# Fitting a nanobody to RecX, change by change

The site on RecX, a regulatory protein from Bacillota, poses a mixed chemical problem. Its helices and loops set leucines and aromatic rings among charged and polar groups, so a binder must cover greasy surface without leaving polar atoms buried and unpaired.

Target sequence: MKKNRLASSPMDAALDYLSDRARTVREVEEKLDSLNYGEYEVNQVISRLIELKYLDDEKYAADFITTRLATKPISRKKLWTQLYAHKLSKDVINAALEAVTPETEQENALTVAKKFNAQFASLEEHERKQRVTRRLMGRGFGYDAAKCALETIYNNADDVDFSYADDDDGE

Starting nanobody: QVQLQESGGGLVQAGGSLRLSCAVSGILSSIDFVYWYRQAPGKQRELVAIIANNGEPLYADSAKGRFTISRDNTKNTVYLQMDNLKPEDTAVYYCNANRKLSAYWGQGTQVTVSS

Structure prediction before any mutation:
């Protein structure tokens, strides 16, 4: 029964929810469930929205990655975590992240490392290198990318501990 | 950035027609969805119509049969043709556009339907 007048149907509610940003299939399902629409009605709305291309999880993941990388040097691991928080399937996420090449990861790690190196300029070089390493690992950069970044800045990454990471500051 | 500017509102007698325009700064063909919403004084904002990038429209029940949404990508403009207007259609009309993950809102245009 579709009688809620603020949203006179579950389709109207879904379209309103989509009006402020793109959403994943699961996000819309959860929104409609939270409004107490029945499972059958929700499934019908979702199927229709997918058919009409208002919902497209593969496109969502691709746009998400493109948008985040355009604004910040974010790690592949952080992208995975953020995409998962939007209730995408692991298969969709893993496929989309193939666009984040090891070269991109290395470039972003270096950018972040240079920023932290400058931020810690008052520290003695040995301590600064350790601090930068912990920040790179806390941002989720892979070992290979972090090591390449440290070798570029300091010429030597053999004397740091990659197993320890600082807490993520949210970017 | 996408910026939206509505126009075409005004005062009209019941039974009359108005055509609203939503001018989009940038390339409209890169916009996934454009929405028309309206808000009457003291009421919550309500959906009127949606048009997808491919031109496919969807209408709220209150708009079906009376309103037509369309887009002209060469003019970067989305239109809402409103026919057989009723006093209950009186509201500020807003366009809203989604591009990728972001949403953008216009400032609104007043439509007043006198009885």
């Amino acid at each position: 029964m579709k009688k809620n007048r603020l949203a006179s149907s579950p389709m109207d509610a879904a379209l309103d929810y989509l009006s402020d940003r793109a959403r994943t299939v699961r996000e819309v399902e959860e929104k409609l469930d939270s409004l107490n629409y029945g499972e059958y009605e929700v499934n019908q709305v979702i199927s229709r929205l997918i058919e009409l291309k208002y919902l497209d999880d593969e496109k969502y993941a691709a746009d998400f990655i493109t948008t985040r990388l355009a604004t910040k040097p974010i790690s592949r691991k952080k992208l995975w975590t953020q995409l998962y928080a939007h209730k995408l399937s692991k298969d969709v996420i893993n496929a989309a992240l193939e666009a984040v090449t090891p070269e991109t990861e290395q470039e972003n790690a270096l950018t972040v490392a240079k920023k932290f190196n400058a931020q810690f300029a008052s520290l003695e070089e040995h301590e600064r290198k350790q601090r930068v390493t912990r920040r790179l690992m806390g941002r989720g950069f892979g070992y290979d990318a972090a090591k390449c970044a440290l070798e570029t800045i300091y010429n030597n990454a053999d004397d740091v501990d990659f197993s320890y990471a600082d807490d993520d500051d949210g970017e | 950035q996408v910026q939206l500017q509505e126009s075409g509102g005004g005062l009209v007698q019941a039974g009359g027609s108005l055509r609203l325009s939503c001018a989009v700064s940038g390339i409209l063909s890169s916009i996934d969805f454009v929405y028309w919403y309206r808000q009457a004084p003291g009421k919550q904002r309500e959906l009127v119509a949606i048009i997808a990038n491919n031109g496919e429209p969807l209408y709220a029940d209150s708009a079906k049969g009376r309103f037509t949404i369309s887009r002209d990508n060469t003019k970067n403009t989305v239109y809402l043709q409103m026919d057989n207007l009723k006093p209950e259609d009186t509201a500020v009309y807003y366009c809203n556009a989604n591009r990728k993950l972001s949403a953008y809102w216009g400032q609104g245009t007043q439509v007043t339907v006198s009885s």

All structures here are computed, and all outcomes come from assessing those modelled interfaces rather than from measurement. Numbering runs sequentially along each chain instead of following an antibody scheme. Every change is made in the nanobody, and each design is built on and compared with the template, meaning the best design so far.

## Design 1: Asn96→Ser

Problem: Asn96 in CDR3 hydrogen-bonds to the backbone of target Ser19. Does Asn96→Ser cost any predicted binding?

Solution: Yes, predicted binding falls, and the template stays. No reliable pose emerges, but serine may be too short to make that bond.

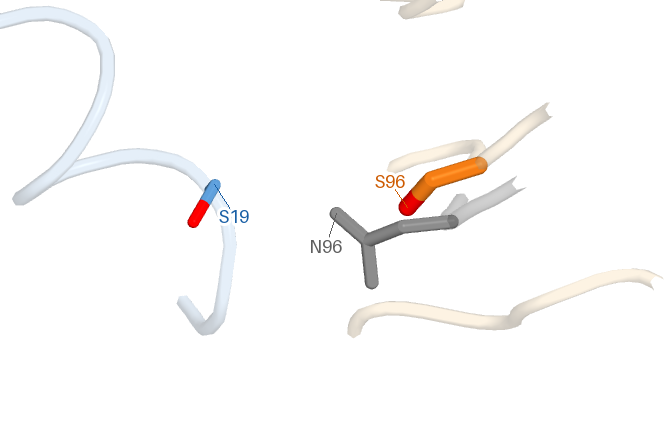
Asn96→Ser beside target Ser19, with the old side chain gray, the new one orange and the target's residues blue. Each close-up shows one of several predicted models, with close polar atoms joined by dashes; the text counts only contacts that most of the models share.

## Design 2: Tyr35→Arg

Problem: Tyr35 in CDR1 rests against target Leu18 and Ser19 and hydrogen-bonds to the Leu18 backbone. What is the predicted verdict on Tyr35→Arg?

Solution: Beneficial, so Arg35 enters the template. It makes the same contacts, while Gln44 leaves target Leu6 and Asn98 loses its bond to the Leu18 backbone. The contacts do not explain the gain, though a positive charge may suit the nearby target aspartates.

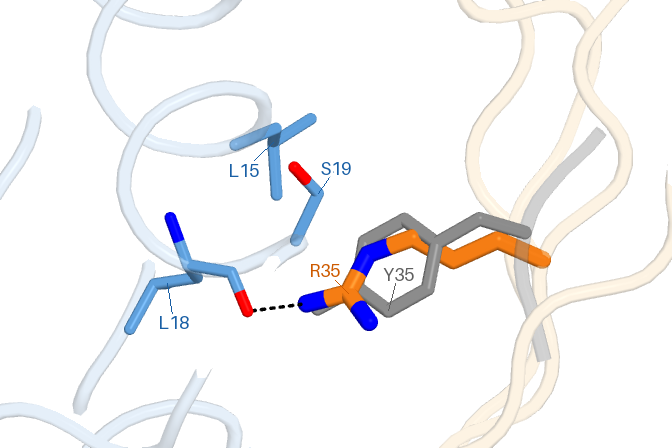
Tyr35→Arg with target Leu15, Leu18 and Ser19.

## Design 3: Asp32→Tyr

Problem: Asp32 in CDR1 forms a salt bridge with target Lys59 but also lies near the like charge of target Asp63. Is Asp32→Tyr predicted to improve on the template?

Solution: No, it is a large step backward, with no dependable pose. Losing the salt bridge probably outweighs any relief from repulsion.

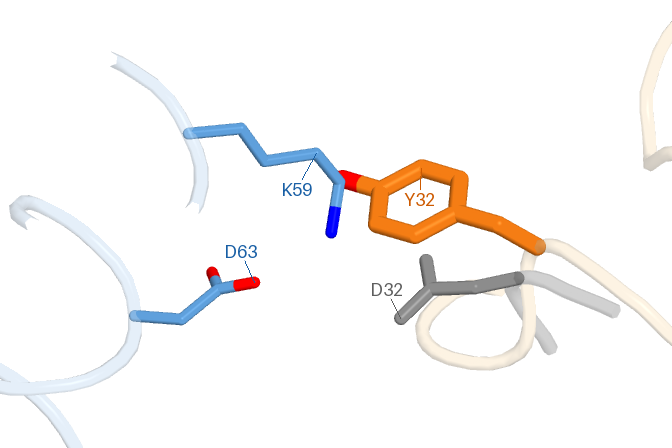
Asp32→Tyr laid onto the earlier design's pose, with target Lys59 and Asp63.

## Design 4: Asn98→Asp

Problem: Asn98 in CDR3 only grazes target Leu18, Arg21 and Ala22. Does Asn98→Asp carry a cost in modelled binding?

Solution: Yes, modelled binding is lost, and the placement is uncertain. Despite the nearby target arginine, a carboxylate may be poorly accommodated here.

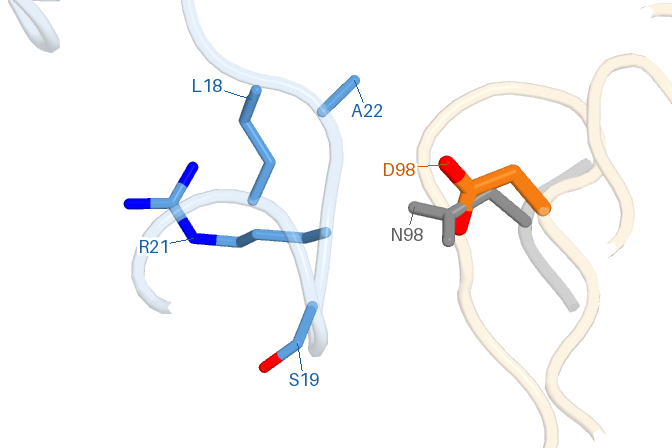
Asn98→Asp with target Leu18, Ser19, Arg21 and Ala22.

## Design 5: Asn96→His

Problem: Asn96 still bonds to the backbone of target Ser19. What is the computed verdict on Asn96→His?

Solution: Detrimental, with no trustworthy pose. Histidine can form hydrogen bonds, but its ring probably cannot match the amide's geometry.

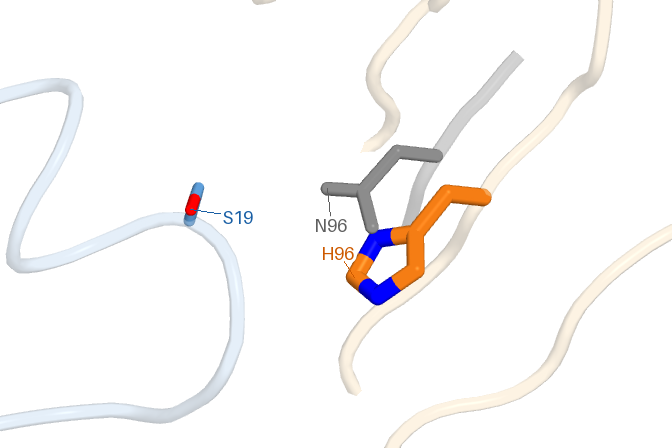
Asn96→His beside target Ser19.

## Design 6: Lys100→Tyr and Leu101→Ile

Problem: In CDR3, Lys100 lies against target Asp63, and Leu101 against target Tyr60, Asp63 and Phe64. Are Lys100→Tyr and Leu101→Ile together a predicted improvement?

Solution: No, a step backward. Tyr100 touches target Asp63 and Thr66. Ile101 contacts target Tyr60, Phe64 and Thr67 and makes a main-chain hydrogen bond with Ala22. Removing a positive charge beside Asp63 may hurt, but the two changes cannot be separated.

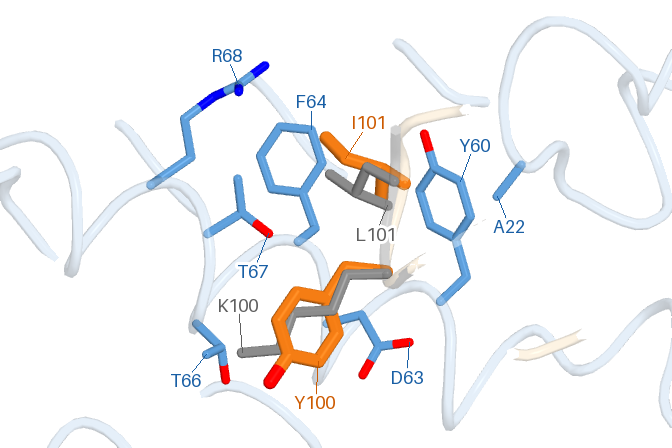
Lys100→Tyr and Leu101→Ile with target Ala22, Tyr60, Asp63, Phe64, Thr66 and Thr67.

## Design 7: Lys100→Val

Problem: Lys100 leans on target Asp63. Does Lys100→Val alone sacrifice any predicted binding?

Solution: Yes, a great deal, and the model settles on no clear pose. A short, greasy side chain is probably a poor neighbor for a carboxylate.

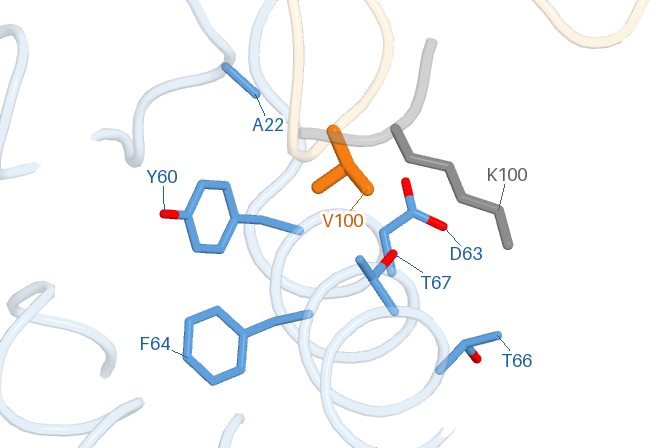
Lys100→Val laid onto the earlier design's pose, with target Asp63, Phe64, Thr66 and Thr67.

## Design 8: Asp32→Gly

Problem: Asp32 pairs with target Lys59, close to target Asp63. What verdict is predicted for Asp32→Gly?

Solution: Strongly detrimental, with the pose left in doubt. Since both bulky tyrosine and tiny glycine fare badly, the missing charge is a likelier cause than size.

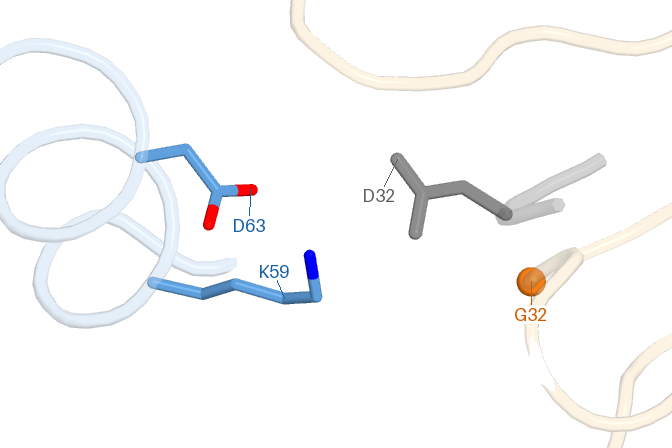
Asp32→Gly with target Lys59 and Asp63.

## Design 9: Asn98→Gln

Problem: Asn98 makes only glancing contact with target Leu18, Arg21 and Ala22. Is Asn98→Gln expected to improve on the template?

Solution: Yes, and Gln98 is carried forward. The pose shifts, with Gln98 just brushing target Ala22. Arg35 stops packing on target Leu18, and Glu56 loses a backbone hydrogen bond to target Tyr54. These contacts do not account for the gain; the longer neutral amide may simply allow a better overall seating.

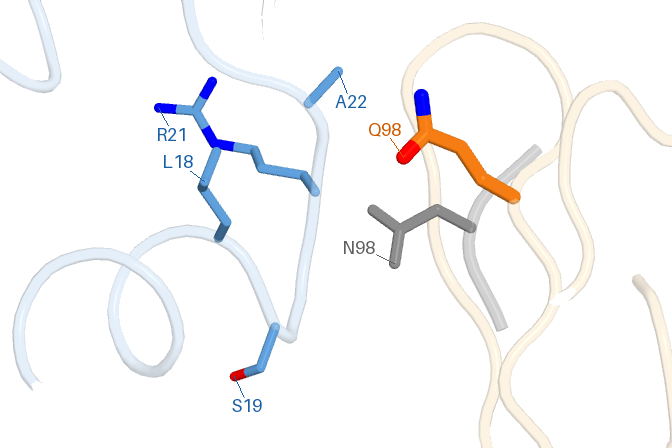
Asn98→Gln with target Leu18, Ser19, Arg21 and Ala22.

## Design 10: Lys100→Ile

Problem: In the shifted pose, Lys100 still meets target Asp63. Does Lys100→Ile cost anything in computed binding?

Solution: Yes, the computed loss is large, and no reliable pose is found. Like valine, isoleucine is uncharged and branches near the backbone, and either feature may be unwelcome.

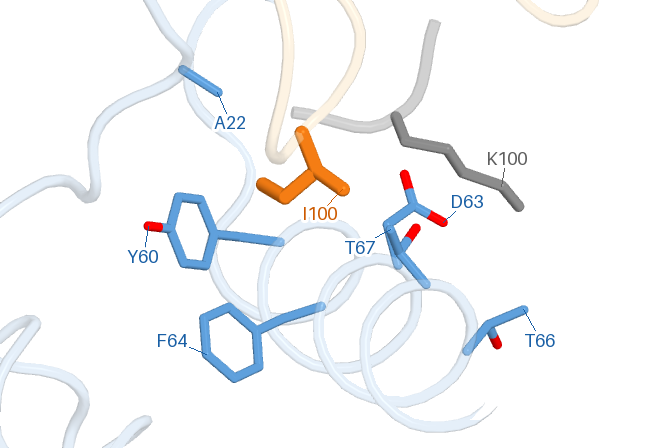
Lys100→Ile with target Asp63, Phe64, Thr66 and Thr67.

## Design 11: Arg35→Phe and Lys100→Thr

Problem: Arg35 now rests on target Tyr54, and Lys100 on target Asp63. What is the modelled verdict on Arg35→Phe with Lys100→Thr?

Solution: Strongly detrimental. Phe35 lies against target Leu18 and Ser19, and Thr100 against Asp63. Gln98 gains contacts with the target's Leu18 backbone and Arg21. Leu101 reaches target Thr67 but loses Tyr60 and its main-chain bond with Ala22. Threonine fits the pattern of unfavorable branched residues at position 100, though Phe35 may share responsibility.

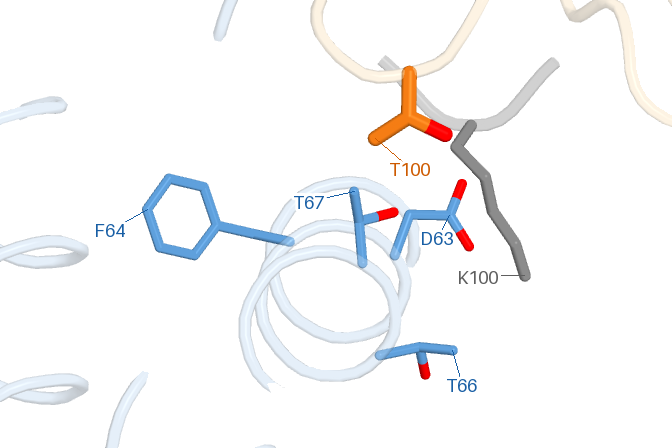
Lys100→Thr with target Asp63, Phe64, Thr66 and Thr67.

## Design 12: Leu101→Ala

Problem: Leu101 covers target Tyr60, Asp63 and Phe64, and its backbone bonds to that of target Ala22. Is Leu101→Ala a predicted improvement?

Solution: No, a large step backward, without a credible pose. A methyl group probably leaves the aromatic patch uncovered.

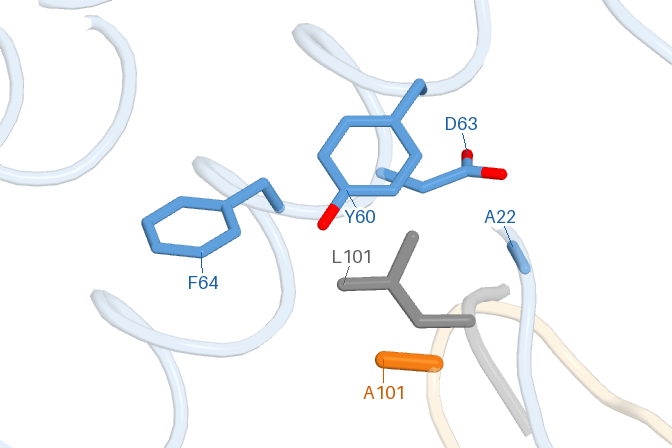
Leu101→Ala with target Ala22, Tyr60, Asp63 and Phe64.

## Design 13: Leu58→Tyr

Problem: Leu58 in CDR2 touches target Leu52. Does Leu58→Tyr give up any predicted binding?

Solution: No, it gains predicted binding, and Tyr58 joins the template. The ring spans target Leu15, Leu52 and Tyr54. In the framework, Tyr37 gains a hydrogen bond to the target's Leu15 backbone, and Arg45 a salt bridge with target Asp16. Broader cover of the hydrophobic patch plausibly contributes.

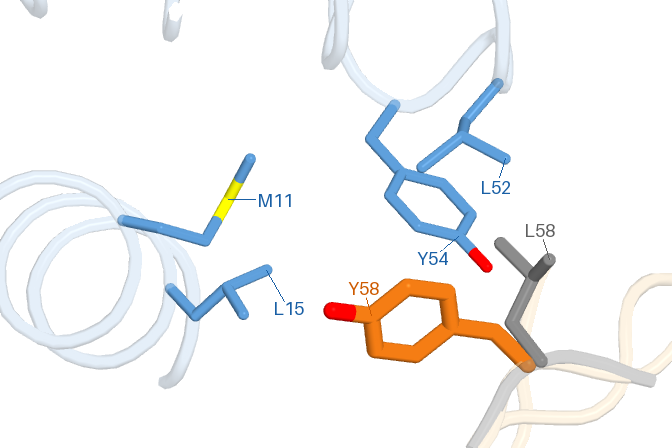
Leu58→Tyr, with the old binder laid onto the new pose, beside target Met11, Leu15, Leu52 and Tyr54.

## Design 14: Asn96→Leu

Problem: Asn96 retains its bond to the backbone of target Ser19. What is the predicted verdict on Asn96→Leu?

Solution: Strongly detrimental. Leu96 presses against target Ser19, Arg35 regains target Leu18, and Tyr58 leaves target Tyr54. Leucine resembles asparagine in shape but its side chain cannot hydrogen-bond, so it may strand a polar backbone group.

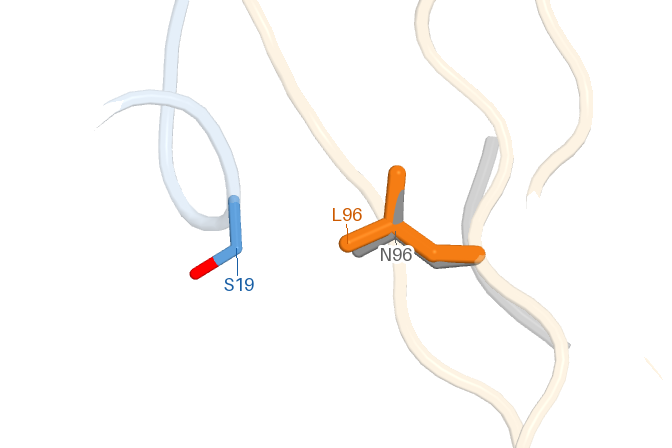
Asn96→Leu beside target Ser19.

## Design 15: Tyr58→Ile and Leu101→Phe

Problem: Tyr58 covers target Leu15, Leu52 and Tyr54. Leu101 covers target Tyr60, Asp63 and Phe64, with a main-chain bond to Ala22. Are Tyr58→Ile and Leu101→Phe together expected to improve on the template?

Solution: No, a step backward. Ile58 keeps the same partners, while Phe101 trades the main-chain bond for added packing on target Ala22 and Thr67. Arg35 and Ala52 gain hydrogen bonds to target Ser19 and Tyr54, respectively. However, Tyr37's bond to target Leu15, Arg45's salt bridge and Trp105's contact with target Ser19 disappear. The smaller residue at 58 may loosen the fit, but neither change is isolated.

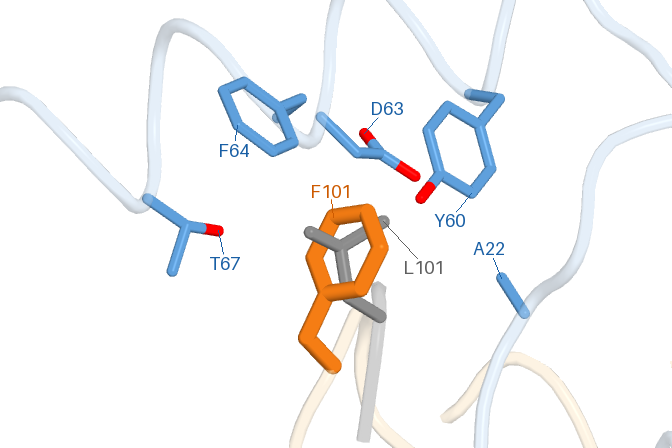
Leu101→Phe with target Ala22, Tyr60, Asp63, Phe64 and Thr67.

## Design 16: Asn96→Asp

Problem: The Asn96 amide bonds to the backbone of target Ser19. Does Asn96→Asp cost any modelled binding?

Solution: Yes, modelled binding drops. Asp96 hardly reaches target Ser19. Aspartate keeps the shape but lacks the amide's NH₂, suggesting that this position needs a precisely placed hydrogen-bond donor.

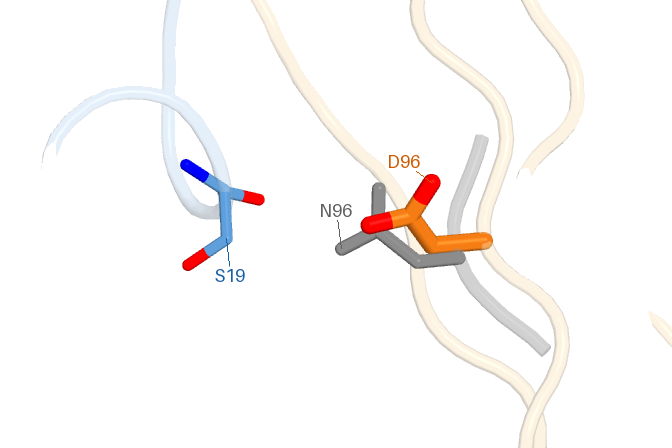
Asn96→Asp beside target Ser19.

## Design 17: Arg35→Tyr and Leu101→Phe

Problem: Arg35 now only skims target Leu18 and Ser19. Leu101 keeps its packing on target Tyr60, Asp63 and Phe64 and its main-chain bond with Ala22. What is the computed verdict on Arg35→Tyr with Leu101→Phe?

Solution: Beneficial, and both enter the template. Tyr35 packs against target Leu15 and Ser19 and bonds to the Leu15 backbone. Phe101 gives up the main-chain bond but spreads across target Ala22, Tyr60, Asp63, Phe64 and Thr67.

Tyr37 swaps its bond to target Leu15 for bonds to Asp16 and Ser19, Glu56 meets target Leu52, and Asp32 is no longer close to target Asp63. Arg45's salt bridge goes. The rings may fill the interface better, but neither earns sole credit. Tyr35 lost to arginine earlier and Phe101 lost ground alongside Ile58, so context probably matters.

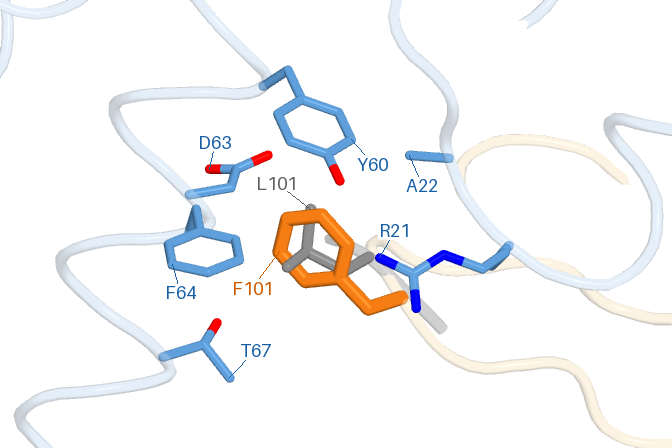
Leu101→Phe with target Arg21, Ala22, Tyr60, Asp63, Phe64 and Thr67.

## Design 18: Glu56→Leu

Problem: Glu56 in CDR2 rests against target Leu52. Is Glu56→Leu predicted to improve on the template?

Solution: No, the two are roughly equal, and Glu56 stays. Leu56 scarcely contacts target Leu52, while Tyr35 loses its packing on target Leu15 and Gln44 on target Leu6. Position 56 seems too peripheral for added hydrophobicity to help.

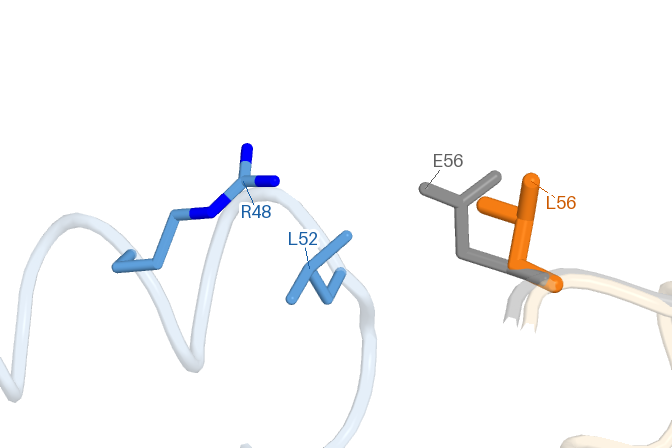
Glu56→Leu with target Arg48 and Leu52.

## The resulting nanobody

Design 17 is the best overall, predicted to be far better than the start, with a confidently modelled interface. It carries Leu58→Tyr, Asn98→Gln and Leu101→Phe, while position 35 has returned to tyrosine.

Final sequence: QVQLQESGGGLVQAGGSLRLSCAVSGILSSIDFVYWYRQAPGKQRELVAIIANNGEPYYADSAKGRFTISRDNTKNTVYLQMDNLKPEDTAVYYCNAQRKFSAYWGQGTQVTVSS

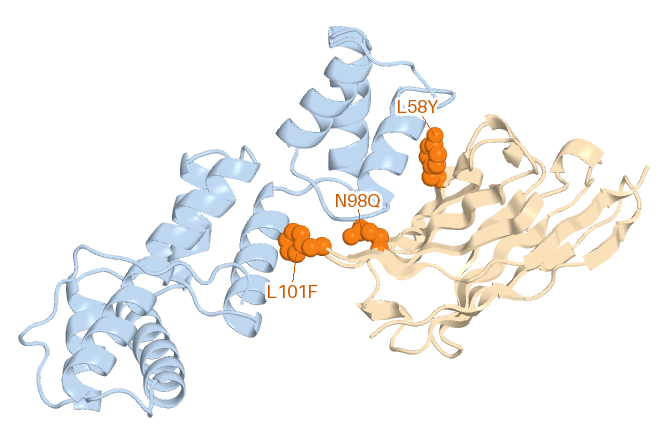
The whole final complex, with the target pale blue, the binder pale orange and the side chains that differ from the start as orange spheres.

## What RecX wants from a binder

The predictions favor precise polar contacts among well-covered hydrophobic patches. On the polar side, they favor acidic Asp32 opposite target Lys59, the Asn96 amide against the target's Ser19 backbone, and long, positive Lys100 beside target Asp63. Framework Tyr37 adds hydrogen bonds to target Asp16 and Ser19, although it is never varied. Position 98 prefers glutamine, which ends up against target Ser19 and Arg21.

For packing, the models favor a large hydrophobic residue at 101 over target Tyr60 and Phe64, with phenylalanine preferred in combination with Tyr35. They also favor tyrosine at 58, which in the final pose covers target Met11 and Leu15 and hydrogen-bonds to Asp12. Binder Phe33, Leu47 and Ile50 complete the cover of target Leu15 and Tyr54. Position 35 takes arginine or tyrosine depending on context, both able to pack and donate a hydrogen bond.

The predictions argue against removing the acid at 32, replacing Asn96, placing an acid at 98, putting short or branched neutral residues at 100, and shrinking 101 to alanine.